# A nanobody on the β-sheet of trigger factor

The binder covers a stretch of β-strands and adjoining loops on its target, trigger factor from Pseudomonadota. This surface mixes hydrophobic, polar and charged side chains.

Target sequence: MNAQHPVPPARKLADFEGHWSLTRDIVHENGPPAFFEGEAHWTPQGDNLAYLEAGLLTVKGLAPIQGERRYLWGPDLTVYFEDGRVFHHVPARGGPVSHWCDPDQYDGRYDFTHWPSFEVEWQVSGPRKAYRMTSTYRRV

Starting nanobody: QVQLQESGGGLVQPGGSLRLSCAASGDVPSILIKGWYRQSPGKQRELVATINRGGKTQHVYSVKGRFTISRENAKNAWYLQMNSLKPEDTGVYYCHAIDNRFEQSWGQGTQVTVSS

The predicted pose of the binder on its target:
Amino acid sequence: MNAQHPVPPARKLADFEGHWSLTRDIVHENGPPAFFEGEAHWTPQGDNLAYLEAGLLTVKGLAPIQGERRYLWGPDLTVYFEDGRVFHHVPARGGPVSHWCDPDQYDGRYDFTHWPSFEVEWQVSGPRKAYRMTSTYRRV
Amino acid sequence: QVQLQESGGGLVQPGGSLRLSCAASGDVPSILIKGWYRQSPGKQRELVATINRGGKTQHVYSVKGRFTISRENAKNAWYLQMNSLKPEDTGVYYCHAIDNRFEQSWGQGTQVTVSS
Repeated sequence: MNAQHPVPPARKLADFEGHWSLTRDIVHENGPPAFFEGEAHWTPQGDNLAYLEAGLLTVKGLAPIQGERRYLWGPDLTVYFEDGRVFHHVPARGGPVSHWCDPDQYDGRYDFTHWPSFEVEWQVSGPRKAYRMTSTYRRV
Repeated sequence: QVQLQESGGGLVQPGGSLRLSCAASGDVPSILIKGWYRQSPGKQRELVATINRGGKTQHVYSVKGRFTISRENAKNAWYLQMNSLKPEDTGVYYCHAIDNRFEQSWGQGTQVTVSS
């Protein structure tokens, strides 16, 4: 008789609210590796959370690059770009996601097994890009 | 998204000059860093030069004084003027961009061959 695997807790939008440290390793197939270090914030905006990450990107040989990314997270864990188009749906228990951005394929995975720390991985492939991006979030 | 296309490579004698062009399309206003990389045979792709949104340039030591990055924002283009070319400059040259979401975009590459 096989033992049932424990089912991970389902995350709700409110679980993300607040301030997080963020590190991101970026590995390119045919380019220099990059590293991002900064903070991520989910802040209330109506029934949604506005996501903002900000920090410094390091690419060997370049001066550090200050940058930011913004998304909107809805109560069903749908993530939207700033212009309102759907990016992806976060699986509440973690697991795979995907997004097609012609001509590139984005295959992602959320890992909530070490909550409140969590990881998000994206593998991006297309005619002129191939990279893997691993983001680690920790509560501040 | 940003798409990049290089042109201007070729065969040239030592001491000669070439001008590479990068044409960009898509969300070009989102680009923070525009650049050029090169890959010599058997080596990893390496940085050559960058220009940021404010117009500040950076060139690696091996090309300083010989290569100049420039841009034409109205044409969504940037360039690499390569003077006093040496056989060591032989390789495939790629234009490169980093946008405000930290996405990196690459062109297909253009061959530069410096041979006597």

All structures and binding outcomes here are computed, not measured at the bench. Numbering runs sequentially along each chain, not by an antibody scheme. Each design makes replacements in the best binder so far, called the template.

## CDR3 against the strands

Q: Binder Phe102 packs on target Phe36, Leu57, Gly67 and Arg69, while binder Ile98 grazes nearby hydrophobic residues. Would I98L with F102N be predicted to mature affinity?

A: No, predicted affinity erodes sharply. No reliable pose emerges. Polar asparagine probably suits the hydrophobic patch poorly, though either replacement could be responsible.

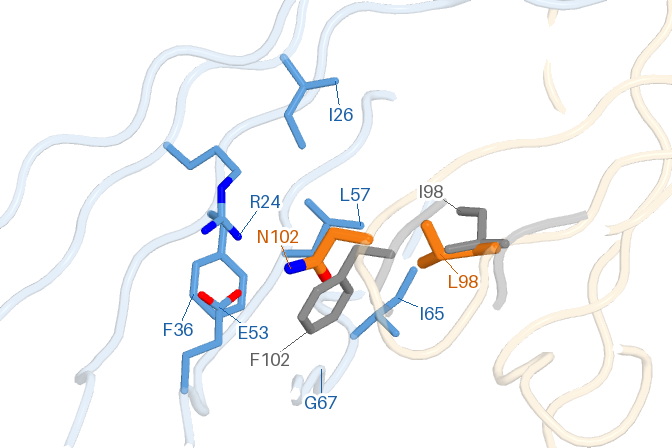
F102N and I98L (old side chains gray, new orange) with target Phe36, Leu57 and Ile65 (blue). Only one of the repeated predictions is pictured each time, with dashes for its possible hydrogen bonds; some don't hold up in repeat predictions, and the text doesn't count them.

Q: Binder Thr50 rests on target Leu62, and binder Gln104 packs and hydrogen-bonds with target His28. Would the T50F, Q104S variant bind better or worse than the template?

A: Worse, by prediction. Its placement is uncertain. Serine may be too short to reach the histidine, or phenylalanine too bulky for its site.

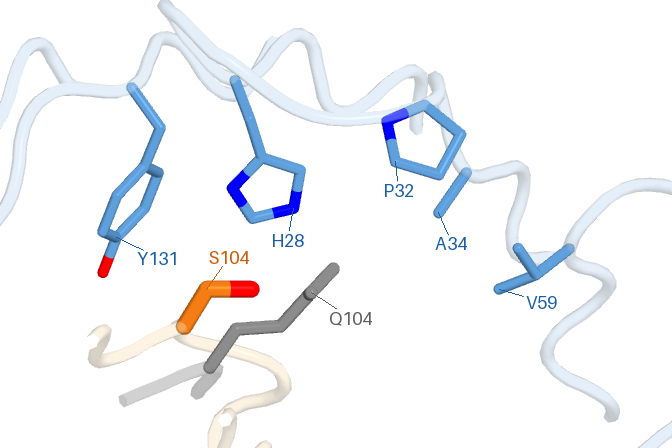
Q104S with target His28, Pro32 and Val59.

Q: Binder Asn100 skims target Glu68 and Arg69, and binder Gln104 meets target His28. Would the binder bind better or worse after N100R and Q104F?

A: Better, as modelled, and this becomes the template. Arg100 forms a backbone-to-backbone hydrogen bond with target Glu68. Phe104 packs on target His28, Leu57 and Val59, its backbone bonding to target Lys129. Both strand pairing and added hydrophobic burial may help.

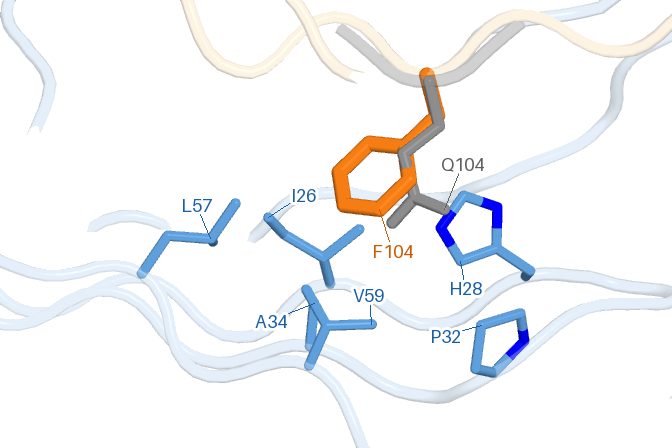
Q104F with target His28, Leu57 and Val59.

Q: Binder Arg101 lies against target Arg69. Would R101Q count as affinity-maturing?

A: No, predicted affinity stays flat, and the template keeps Arg101. Glutamine packs on the same arginine, suggesting that this contact needs no positive charge.

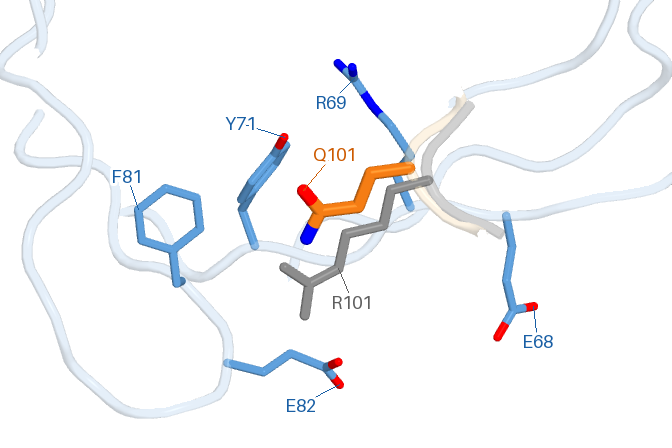
R101Q with target Glu68, Arg69 and Glu82.

Q: Binder Glu103 hydrogen-bonds to target Tyr106 and Tyr131 and forms a salt bridge with target Lys129. Binder Phe104 covers target His28, Leu57 and Val59. Would the E103T, F104Q variant bind better or worse?

A: Far worse than the template, in the prediction. The binder has no dependable placement, plausibly because it gives up a charged anchor and hydrophobic packing together.

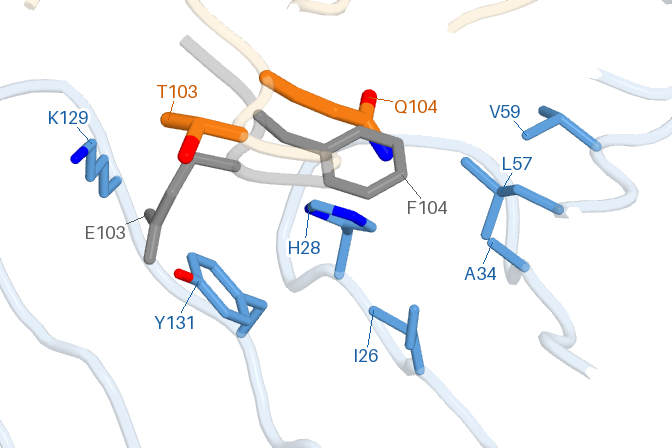
F104Q and E103T with target His28, Lys129 and Tyr131.

Q: Binder Ile98 now packs on target Ile65, and binder Arg100 pairs its backbone with target Glu68. Would binding be better or worse after I98S and R100P?

A: Much worse, as computed, with no trustworthy pose. Proline lacks the amide hydrogen used in strand pairing, and serine sheds hydrophobic bulk. Either could matter.

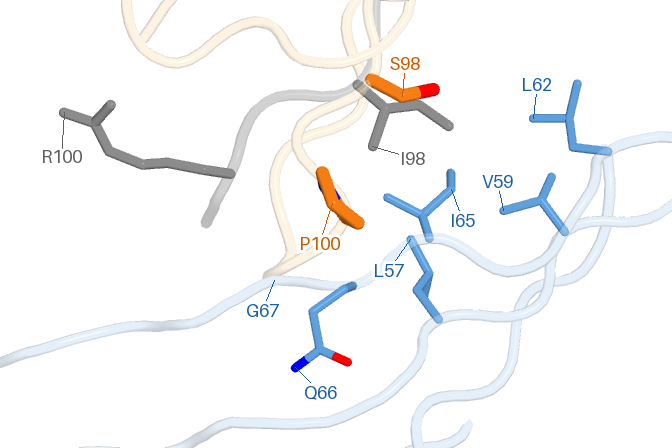
R100P and I98S, overlaid on the template's pose, with target Leu57, Ile65 and Gly67.

Q: Binder Glu103 links target Tyr106, Lys129 and Tyr131. Would E103L alone mature affinity?

A: No, predicted affinity drops steeply, and the pose is unresolved. Leucine is similar in size but forms neither side-chain hydrogen bonds nor salt bridges, which points to the carboxylate as the important feature.

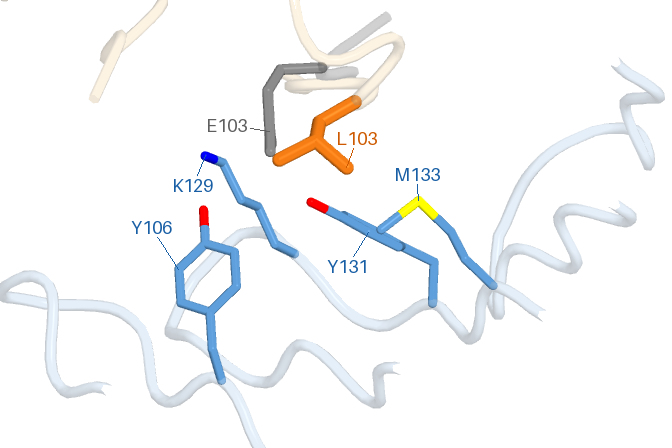
E103L with target Tyr106, Lys129 and Tyr131.

## CDR1 and CDR3 around the hydrophobic patch

Q: Binder Leu32 leans on target Ile65. Would the L32N variant bind better or worse than the template?

A: Neither; predicted binding is about the same, and Leu32 stays. Asparagine only brushes target Gln66, so the leucine's contact seems dispensable.

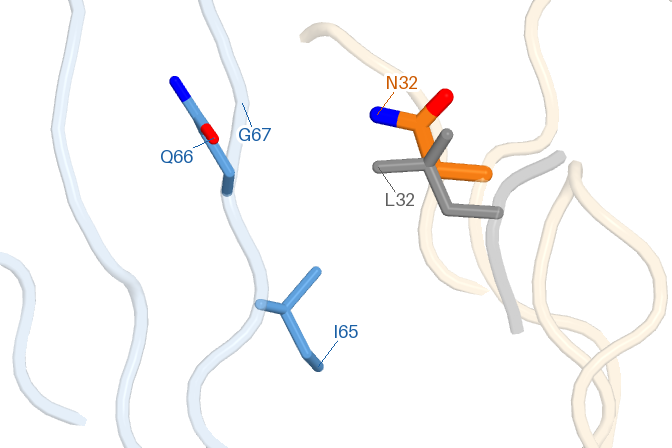
L32N with target Ile65, Gln66 and Gly67.

Q: Binder Phe104 sits against target His28, Leu57 and Val59. Would the binder bind better or worse after F104A?

A: Far worse, by prediction, with no convincing pose. A methyl group probably cannot fill the space that the ring occupies.

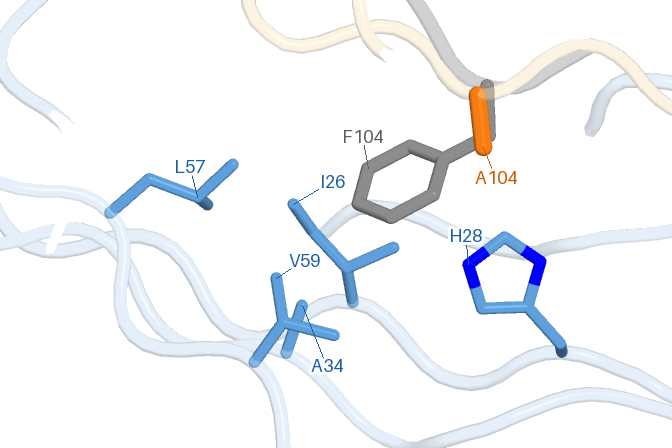
F104A, overlaid on the template's pose, with target His28, Leu57 and Val59.

Q: Binder Ile98 and Arg101 pack on target Ile65 and Arg69, respectively. Would I98V with R101Y be affinity-maturing?

A: No, it erodes predicted affinity. Tyr101 keeps the arginine contact, but Val98 only grazes target Leu57. Binder Leu32 leaves target Ile65, and binder Arg100 loses its backbone bond. Looser packing may be the cause.

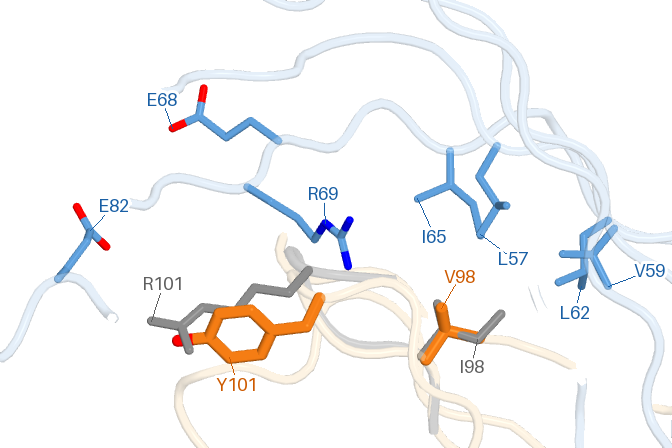
R101Y and I98V with target Leu57, Ile65 and Arg69.

Q: Starting from those same contacts with target Ile65 and Arg69, would the I98V, R101F variant bind better or worse?

A: Worse than the template, as modelled. Phe101 reaches target Tyr71 and Phe81, but Val98 has no consistent partner, and binder Phe104 loses target Leu57 and Val59. The valine shared by both designs is a suspect, though it is never tested alone.

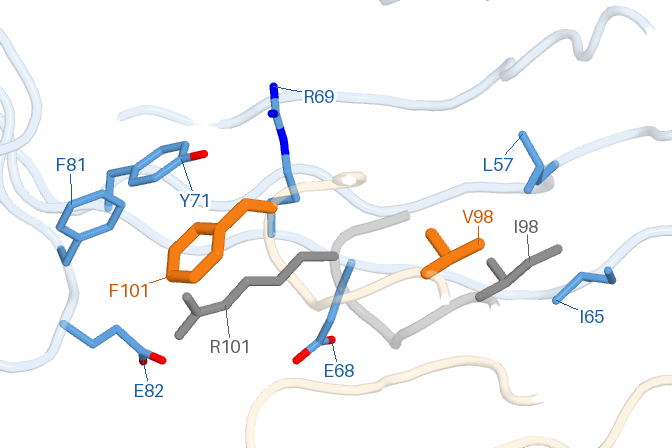
R101F and I98V with target Ile65, Tyr71 and Phe81.

Q: Binder Ile33 touches target Ile65, and binder Phe104 covers target His28, Leu57 and Val59. Would binding be better or worse after I33L and F104Y?

A: Better, by prediction, and both enter the template. The pose shifts, with Leu33 spanning target Leu62 and Ile65. Tyr104 packs on target His28, Gly31 and Pro32 and hydrogen-bonds to that proline's backbone. Its hydroxyl may suit this loop, but neither replacement can take sole credit.

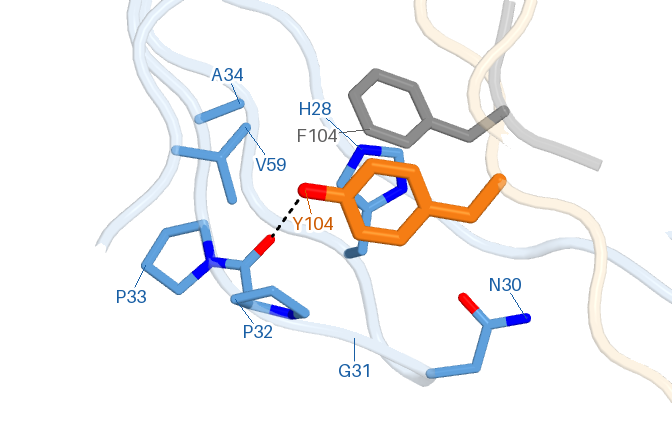
F104Y with target His28, Gly31 and Pro32.

Q: Binder Phe102 now contacts target Ile26, Phe36, Leu57 and Gly67. Would F102L mature affinity?

A: Yes, predicted affinity matures, giving a new template. Leu102 nestles among target Phe36, Leu57, Ile65 and Gly67, and framework contacts with target Asn30 and Arg128 return, although binder Glu103 loses its bond to target Tyr106. The smaller, branched side chain may let the nanobody seat better.

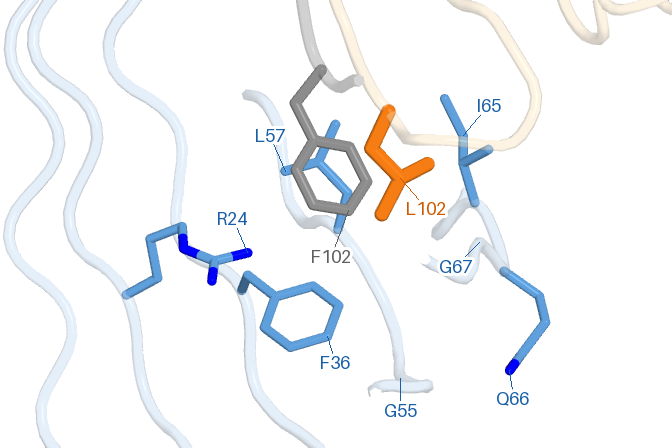
F102L with target Phe36, Leu57, Ile65 and Gly67.

## The CDR2 side

Q: Binder Thr57 makes no lasting contact with the target. Would the T57I variant bind better or worse?

A: Neither; it is predicted to bind about the same and is not kept. Isoleucine also finds no partner, presumably because it lies too far away.

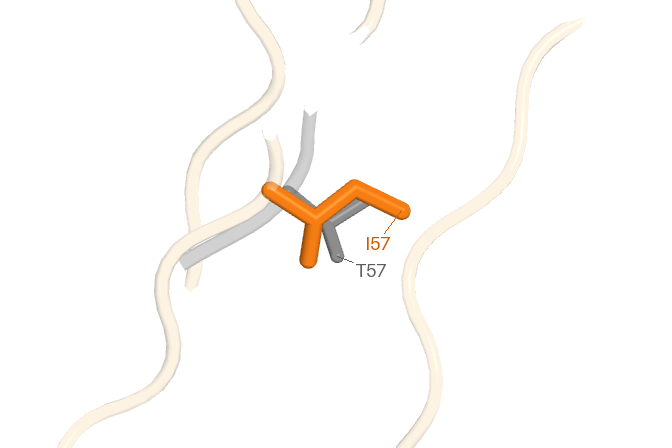
T57I, with no target residue near enough to draw.

Q: Binder Thr50 now only skims target Leu62. Would the binder bind better or worse after T50E?

A: Worse, as computed. Glu50 packs on that leucine, while binder Leu47 loses target Gly61. Placing a charge against a hydrophobic side chain probably costs more than the contact returns.

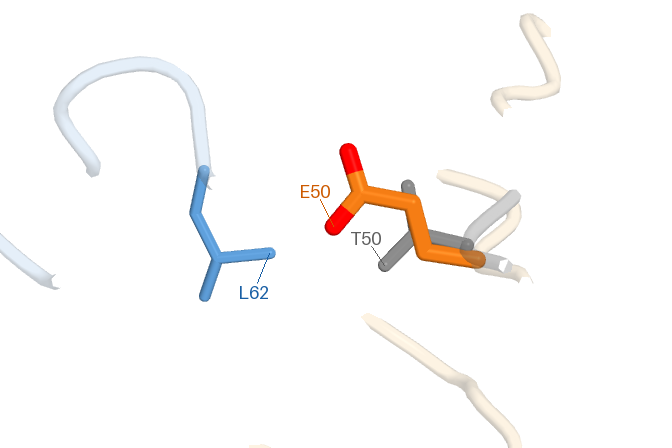
T50E with target Leu62.

## CDR3 between target His28 and Arg69

Q: Binder Arg101 packs on target Arg69 and bonds to it through its own backbone, while binder Tyr104 now rests on target His28. Would R101Y with Y104H be affinity-maturing?

A: No, predicted affinity erodes severely. Tyr101 keeps the backbone bond but not the packing, His104 still meets target His28, and binder Leu102 loses target Ile65. These modest changes do not readily explain so large a drop.

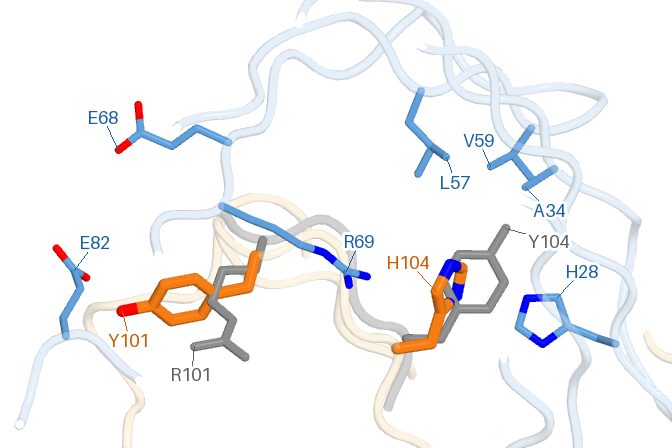
Y104H and R101Y with target His28, Glu68 and Arg69.

Q: Binder Leu102 touches target Phe36, Leu57, Ile65 and Gly67, and binder Tyr104 touches target His28. Would the L102F, Y104M variant bind better or worse?

A: Far worse than the template, in the prediction. Phe102 trades target Ile65 for Arg69, and binder Glu103 loses the salt bridge it makes to that arginine in the template. Met104 retains the histidine contact. Undoing F102L probably contributes, and losing the tyrosine may add to it.

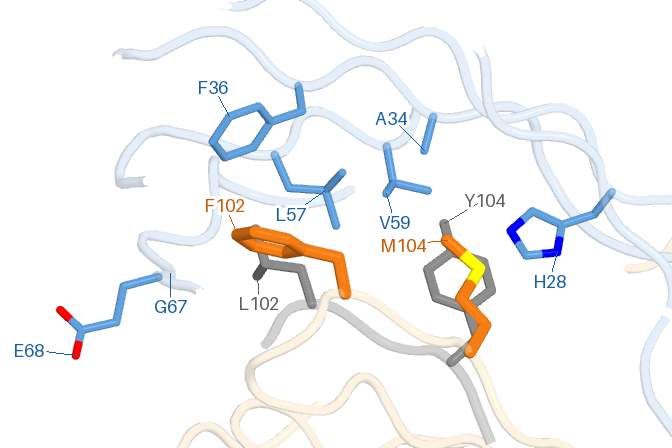
L102F and Y104M with target His28, Phe36 and Leu57.

Q: With binder Leu102 on the hydrophobic patch and binder Tyr104 on target His28, would binding be better or worse after L102G and Y104W?

A: Much worse, as modelled, and no credible pose appears. Glycine likely leaves the patch uncovered and loosens the loop, while tryptophan may be too large.

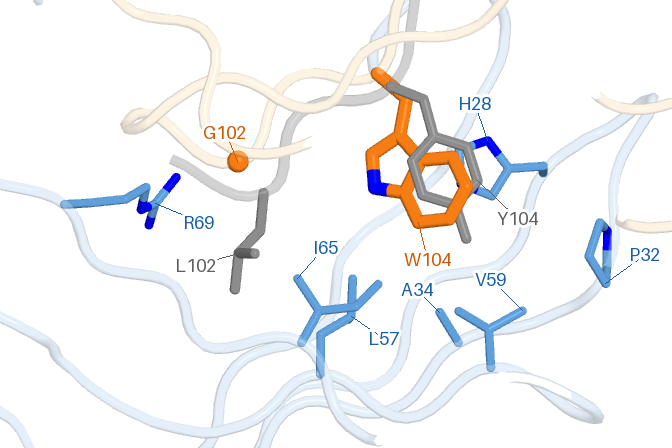
Y104W and L102G with target His28, Leu57 and Ile65.

## The whole interface

The best design carries I33L, N100R, F102L and Q104Y, and is predicted to bind far better than the starting nanobody, with a confidently modelled interface.

Final sequence: QVQLQESGGGLVQPGGSLRLSCAASGDVPSILLKGWYRQSPGKQRELVATINRGGKTQHVYSVKGRFTISRENAKNAWYLQMNSLKPEDTGVYYCHAIDRRLEYSWGQGTQVTVSS

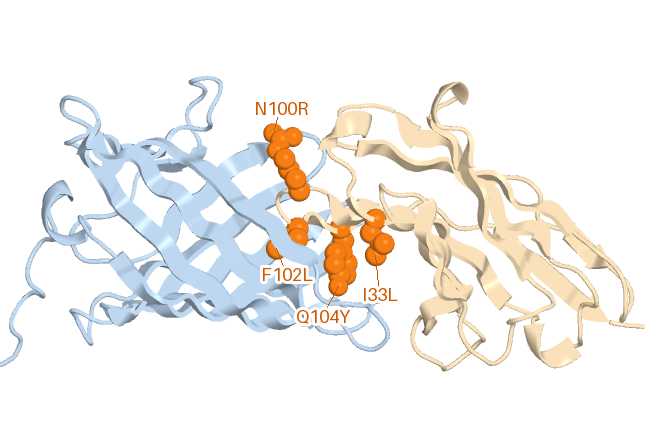
The final complex, with the target pale blue, the binder pale orange and the side chains that differ from the start as orange spheres.

The predictions favor an interface carried by binder positions 102 to 104. Position 102 needs a hydrophobic side chain on target Phe36, Leu57 and Ile65, with leucine preferred to phenylalanine. Position 103 favors glutamate, which in the best design engages target Arg69 and Tyr131. Position 104 does best with tyrosine or phenylalanine against target His28, although those gains come with companion replacements.

Around this core, the favored design keeps binder Ile98 on the hydrophobic patch, binder Leu33 on target Leu62, and backbone bonds from binder Arg100 and Arg101 to target Glu68 and Arg69. Binder positions 32 and 57 appear tolerant, and 101 accepts glutamine.

The predictions argue against leucine at binder position 103, alanine at 104 and a negative charge at 50. Less certainly, since the evidence comes from paired replacements, they also discourage shrinking 98, proline at 100, aromatic rings at 101, glycine or asparagine at 102, and histidine, methionine or tryptophan at 104.